The target is a BTB domain-containing protein from Anaeramoeba ignava, possibly just one domain of it.

Target sequence: MKRIYLNENENENEKDFIIERKEKQYKFPKLILIMRSELYRGMFLSVTEDKSNKVTDYSELSDKSFQIIEYWIYSNQIKDDIQITKRMIKSIKRGIDYFQLNQTNPNLSDLLIKKLNNQNYQEFQIKLQNQNQN

Starting minibinder: MELTDEEKIDKILKILAKYYNKGIITFSALVDLFSFVLKMYFGPDKEKLKEIESEEELKAFVKKALKKYREENQ

Modelled complex:
């Protein structure tokens, strides 16, 4: 697990922008949002939005899908200890388009597919072990 | 009075390095973010940045890129 969020309390002054979703607040450094998202870059370059430290996010993403995008923004990775589904991958792909995320190599879609394939392989191995024990 | 493009790039890279040193972003994210900043001035050298395996190598690459930018804009 990456240590980025383990240092969160010491780094709160560096997170100078709030994205509000439903009743939750997600804090980000403005510079990171500008560089990772053309949507937020456009907002911050507009006259009125340049002076705001908070915005409401109206995307249709679930909180879990948004949190996967959030972690990737800081790390270029998918968390090891989460489970994802094909439906979540479709949701996150819509989020990539909505936020206009600047992609990496491998890109977020590739990481999600690889994560799902690894999950399926691990489930298959567990089933083989259970059959051998039975 | 007005910051040059080189001075803007240097300030942005210092902020990104600070984020990495404070644990806000990973090294992989730092490399990608530096690549984005450098694309504005040097073209798509992102693949060269992927070969960088340490903070020291990254700093050396950035120093060379800024030196090349200065020479090309004299």
């Amino acid at each position: 697990m990456k240590r980025i969020y383990l240092n969160e309390n010491e780094n709160e002054n560096e997170k100078d922008f709030i994205i509000e979703r439903k009743e939750k607040q997600y804090k980000f450094p403005k510079l990171i949002l500008i560089m990772r998202s053309e949507l937020y870059r456009g907002m911050f370059l507009s006259v009125t939005e340049d002076k705001s430290n908070k915005v409401t996010d109206y995307s249709e993403l679930s909180d879990k899908s948004f949190q996967i995008i959030e972690y990737w923004i800081y790390s270029n990775q998918i968390k090891d200890d989460i489970q994802i589904t094909k439906r979540m991958i479709k949701s996150i792909k819509r989020g990539i388009d909505y936020f206009q995320l600047n992609q990496t190599n491998p890109n977020l879609s590739d990481l999600l597919i690889k994560k799902l394939n690894n999950q399926n392989y691990q489930e298959f191995q567990i089933k083989l072990q259970n059959q051998n024990q039975n | 009075m007005e910051l040059t493009d080189e001075e803007k790039i240097d300030k942005i890279l210092k902020i990104l390095a600070k984020y990495y040193n404070k644990g806000i972003i990973t090294f992989s994210a730092l490399v990608d973010l530096f690549s984005f900043v450098l694309k504005m001035y040097f073209g798509p050298d992102k693949e060269k940045l992927k070969e960088i395996e340490s903070e020291e190598e990254l700093k050396a690459f950035v120093k060379k890129a800024l030196k090349k930018y200065r020479e090309e804009n004299q």

Every structure and binding effect here is a computed prediction, and none has been measured.

## Candidate 1: T26->L

The binder's loop residue T26 rests against target I4 and S75 and hydrogen-bonds to the backbones of Y74 and S75. Variant T26->L shows a predicted loss in affinity and is dropped. It has no reliable bound pose. Leucine lacks threonine's hydroxyl, so it probably forfeits the bond to S75.

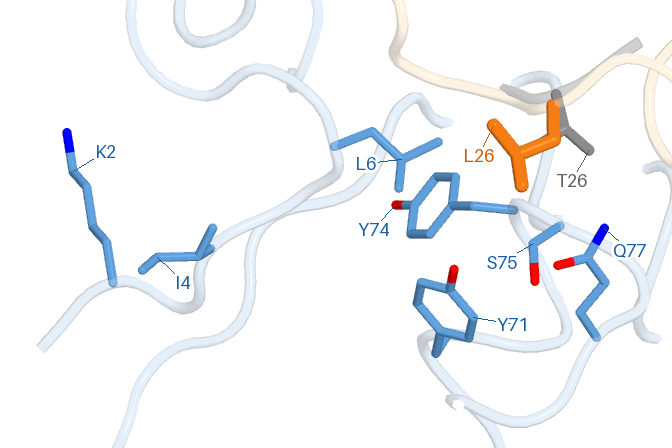
T26->L near target I4, Y74 and S75, with the old side chain gray, the new one orange and target residues blue. Only one of the repeated predictions is pictured each time, with dashes for its possible hydrogen bonds; the description keeps to bonds found in a majority of the models.

## Candidate 2: Y19->I

Y19, in the binder's first helix, lies against target P29, L31 and I32. With Y19->I, predicted affinity falls, so tyrosine stays. The complex cannot be modelled with confidence. Isoleucine is hydrophobic too, but may be too short to span this patch.

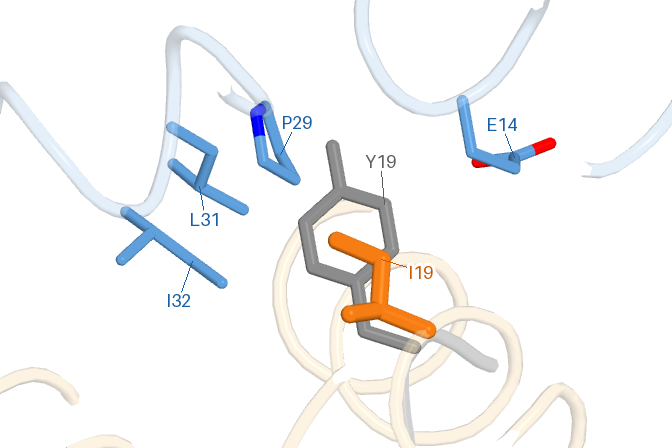
Y19->I beside target P29, L31 and I32.

## Candidate 3: L33->F

L33, in the binder's second helix, contacts target M35 and R36. For L33->F, we'd expect stronger binding than the baseline's, and it becomes the new baseline. Phenylalanine keeps both contacts and reaches target I32, plausibly filling a hydrophobic site more completely. The pose also shifts: binder Y19 meets target E14, while binder K22 loses a hydrogen bond to target N11.

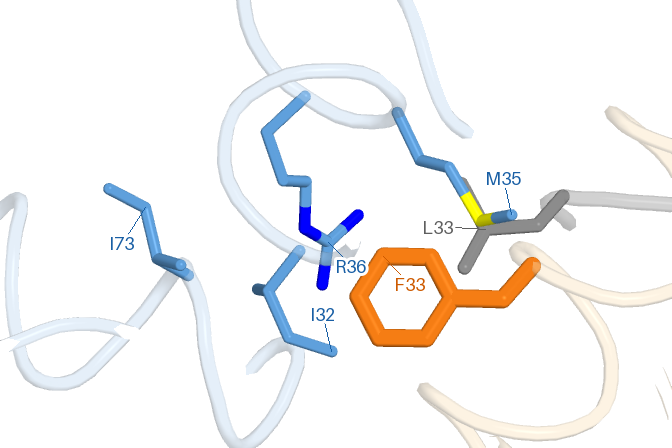
L33->F among target I32, M35 and R36.

## Candidate 4: D32->E

The binder's D32, also in helix 2, forms a salt bridge with target R36, hydrogen-bonds to N76 and touches T104. Variant D32->E brings essentially no predicted change in affinity, so the baseline stands. Glutamate keeps only the T104 contact, and binder S28 loses its backbone bond to target N76. These polar links may contribute little net energy, since water competes for them.

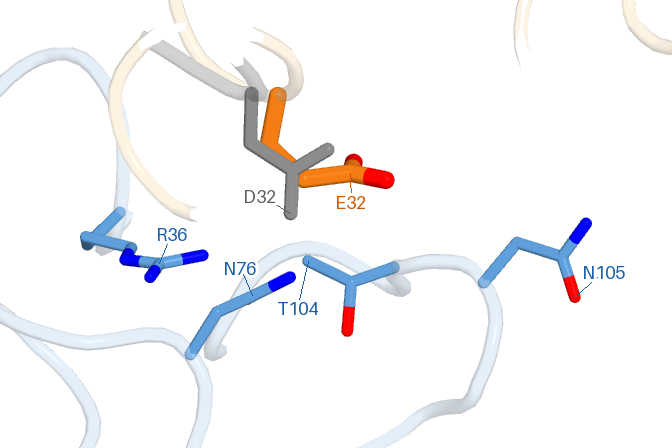
D32->E near target R36, N76 and T104.

## Candidate 5: L16->A

L16, in binder helix 1, nestles against target L31 and M35. With L16->A, modelled affinity falls sharply, and leucine is retained. No dependable pose emerges. Trimming the side chain to a methyl group likely leaves a gap between hydrophobic surfaces.

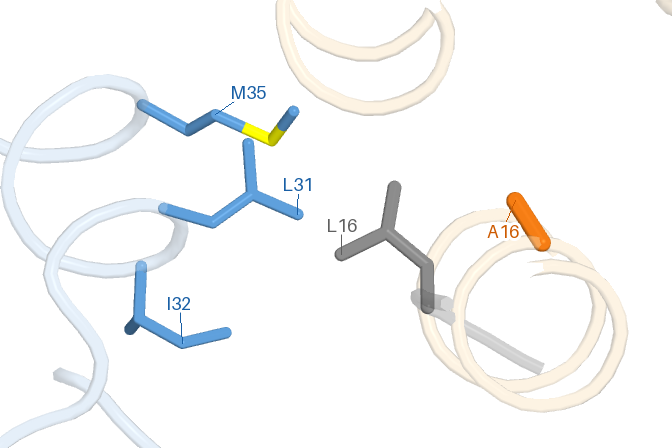
L16->A laid onto the earlier pose, beside target L31, I32 and M35.

## Candidate 6: I24->W

I24, in the loop joining the binder's first two helices, touches target E14 and Y74. We'd expect I24->W to bind more tightly than the baseline, which it replaces. Tryptophan leaves Y74 and spreads across target E14, K15 and P29. Binder K18 and K22 lose their salt bridges to E14, and binder Y19 no longer touches it. The broad ring presumably buries enough surface to outweigh those losses.

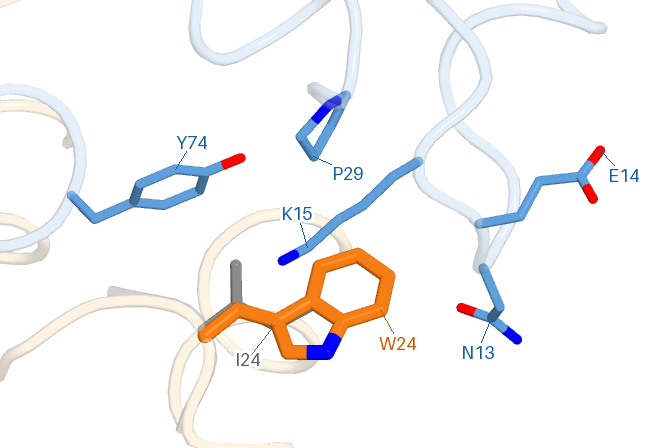
I24->W with target E14, K15, P29 and Y74.

## Candidate 7: K50->Q

K50, in a later binder loop, only grazes target N105. Variant K50->Q shows no real change in computed affinity and is not kept. Glutamine brushes N105 just as lightly, suggesting that the charge matters little at this fringe.

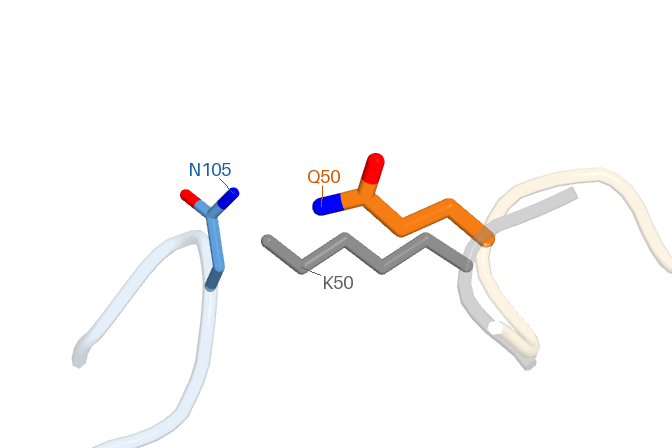
K50->Q near target N105, with the old binder laid onto the new pose.

## Candidate 8: F33->Y

The binder's F33 sits against target I32, M35 and R36. With F33->Y, predicted affinity drops steeply, so phenylalanine remains. Yet tyrosine keeps those contacts and adds hydrogen bonds to target R36 and the I73 backbone, while binder F36 reaches target N102. The contacts alone don't explain the loss. Possibly, stripping water from the hydroxyl costs more than its new bonds repay.

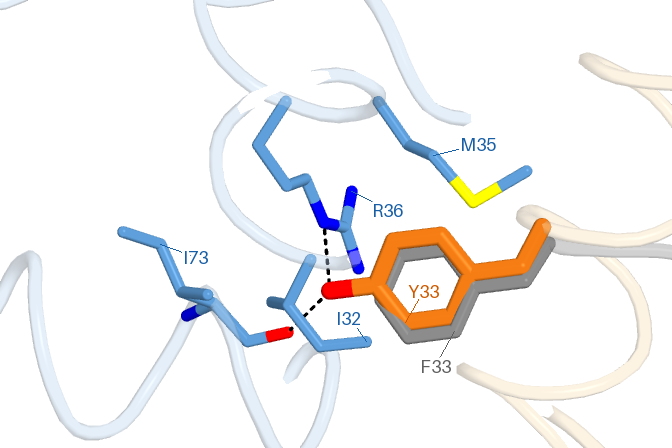
F33->Y among target I32, M35, R36 and I73.

## Candidate 9: A29->P

A29, early in binder helix 2, sits against target S75. For A29->P, we'd expect much weaker binding than the baseline's, and the mutation is discarded. Its placement on the target is uncertain. Proline's ring may crowd this close approach, and could also distort the helix.

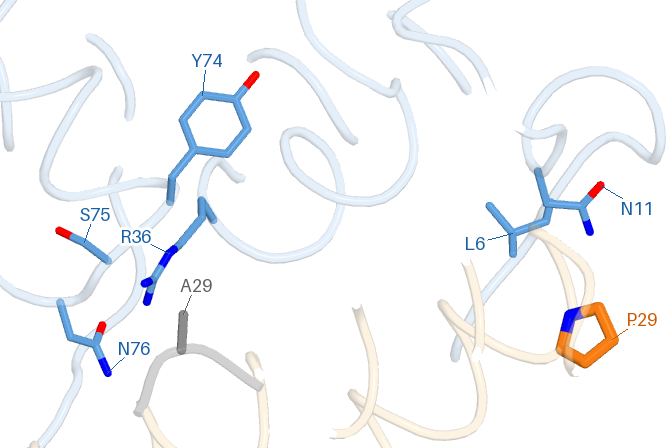
A29->P laid onto the earlier pose, near target Y74, S75 and N76.

## Candidate 10: A29->I

Isoleucine now replaces the same binder alanine facing target S75. Variant A29->I shows a large predicted loss in affinity, so alanine stays. Again there is no trustworthy pose. Isoleucine preserves the backbone NH that proline lacks, so limited room is the likelier shared cause.

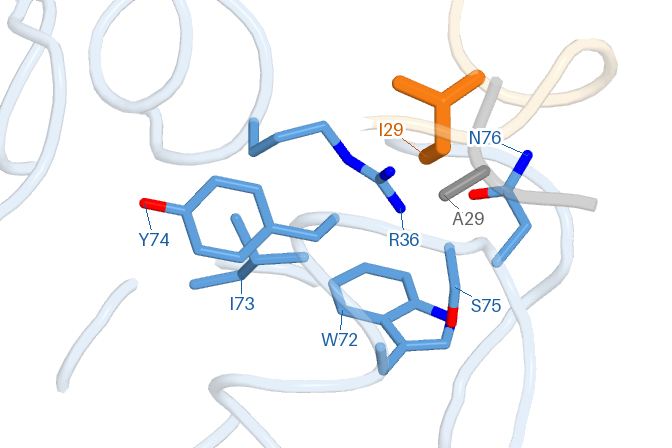
A29->I near target R36, Y74, S75 and N76.

## Candidate 11: I12->Y

I12, in binder helix 1, contacts target I4 and L31. With I12->Y, predicted affinity rises, making this the baseline. Tyrosine keeps both contacts, adds target L6 and hydrogen-bonds to the I4 backbone; binder D32 also regains its salt bridge with target R36. The likely advantage is a ring that covers hydrophobic surface while carrying a hydroxyl to an available backbone partner.

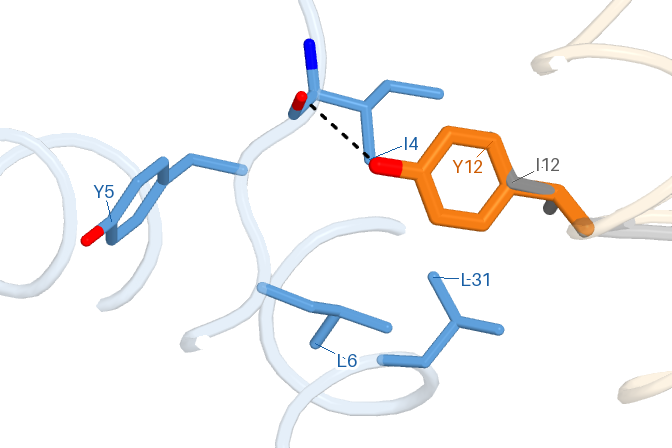
I12->Y beside target I4, L6 and L31.

## Candidate 12: Y19->W

In this baseline, binder Y19 touches target E12, P29, L31 and I32 and hydrogen-bonds to the E12 backbone. We'd expect Y19->W to bind far more weakly than the baseline, so it is set aside. Tryptophan trades E12 for a hydrogen bond to target E14, and binder F36 gains target R41. However, binder Y12 loses its hold on target I4, and binder I15 leaves target L31. The bulkier ring seems to displace helix 1. Together with the isoleucine result, this suggests a site fitted to tyrosine's size and shape.

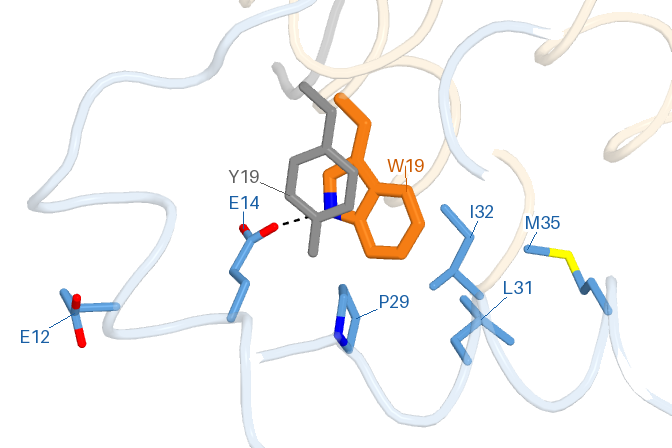
Y19->W among target E12, E14, P29, L31 and I32.

## Candidate 13: Y12->W

The binder's Y12 contacts target I4, L6 and L31 and bonds to the I4 backbone. Variant Y12->W gives a computed loss in affinity, and tyrosine is kept. Tryptophan lies against target Y5, L31 and M35 instead, giving up I4 and L6. Like isoleucine, it makes no backbone hydrogen bond, which may be why tyrosine leads both.

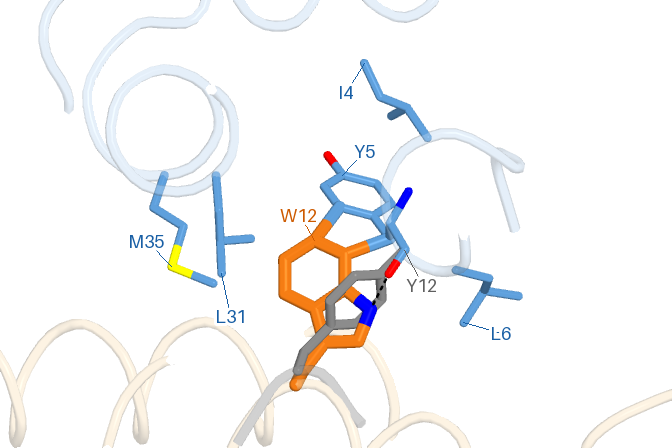
Y12->W near target I4, Y5, L6, L31 and M35.

## Candidate 14: I9->A

I9, in binder helix 1, has no consistent contact with the target. With I9->A, modelled affinity rises, and the mutation joins the baseline. Alanine makes no steady contact either, but binder Y41 now meets target I4. Any benefit is probably indirect, perhaps from letting the helices settle differently.

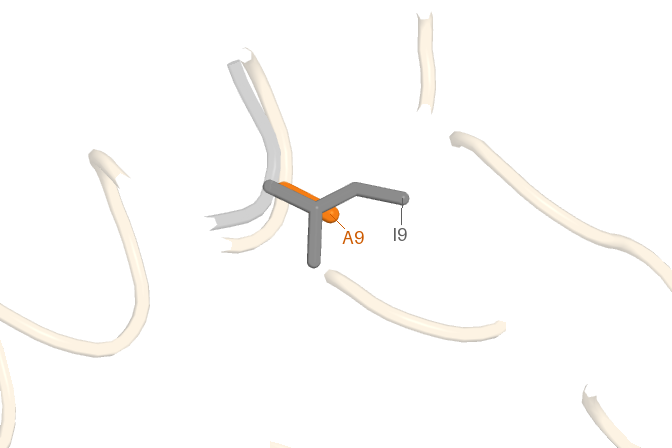
I9->A, with no target residue close enough to draw.

## Candidate 15: A65->R

A65, in binder helix 3, makes no lasting target contact. For A65->R, we'd expect binding on par with the baseline's, so it is not adopted. Arginine also stays clear of the target. Binder D5 gains a salt bridge to target R3, which binder M40 and Y41 now touch too, but these peripheral contacts apparently add little.

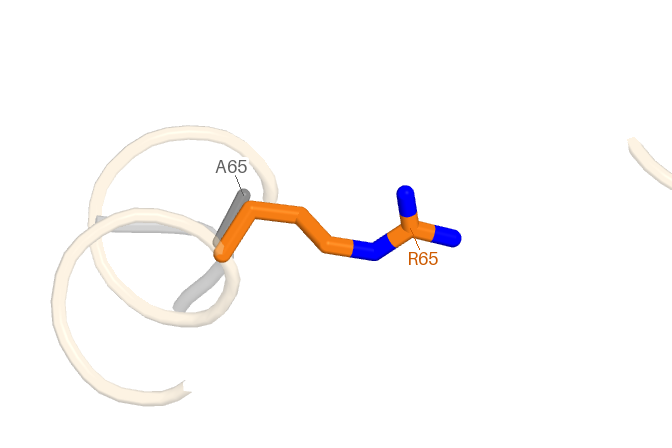
A65->R, with no target residue within drawing range.

## Candidate 16: A29->E

This mutation puts a charged side chain in place of binder A29, against target S75. Variant A29->E shows a large predicted loss in affinity and is dropped. No credible pose results. Three chemically different, larger replacements all fare badly, pointing to crowding, perhaps compounded here by burying a charge.

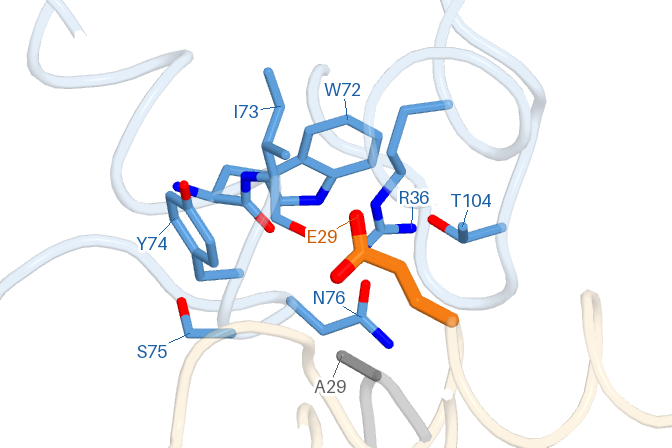
A29->E laid onto the earlier pose, near target R36, S75 and N76.

## What the predictions favor

The best design is candidate 14, carrying I9->A + I12->Y + I24->W + L33->F. It has a confidently modelled interface and is predicted to bind far better than the start.

Final sequence: MELTDEEKADKYLKILAKYYNKGWITFSALVDFFSFVLKMYFGPDKEKLKEIESEEELKAFVKKALKKYREENQ

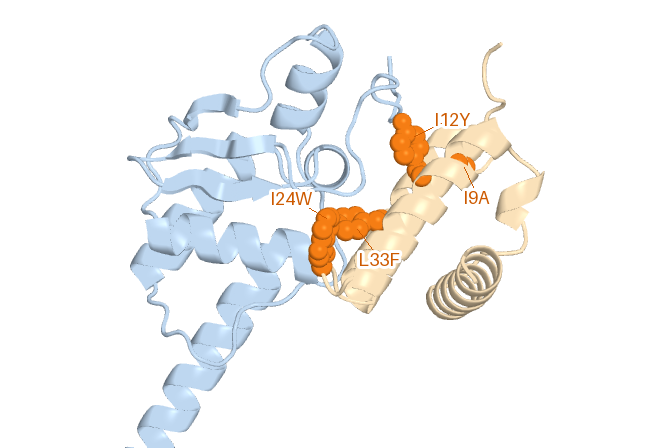
The final complex, with the target pale blue, the binder pale orange and the mutated side chains as orange spheres.

The predictions favor close hydrophobic coverage of target I4, P29, L31, I32 and M35. On the binder, that means leucine at 16, phenylalanine at 33, and tyrosines at 12 and 19, which also hydrogen-bond to the target backbone. Tryptophan at 24 covers target E14, K15 and P29. Binder F36, V37, M40 and Y41 extend the coverage around target I4, though none was varied.

Along target Y74, S75 and N76, the models prefer small binder residues: threonine at 26 for its hydrogen bonding and alanine at 29 for the apparently tight fit. Alanine is also favored at binder position 9, outside the interface, while the swaps at 32, 50 and 65 make little predicted difference.

The binder changes to avoid are shrinking 16 or 19, enlarging 29, leucine at 26, tryptophan at 12 or 19, and a hydroxyl on the ring at 33. In these models, added hydrogen bonds or salt bridges are no guarantee of tighter binding, and each side chain has to fit its own site.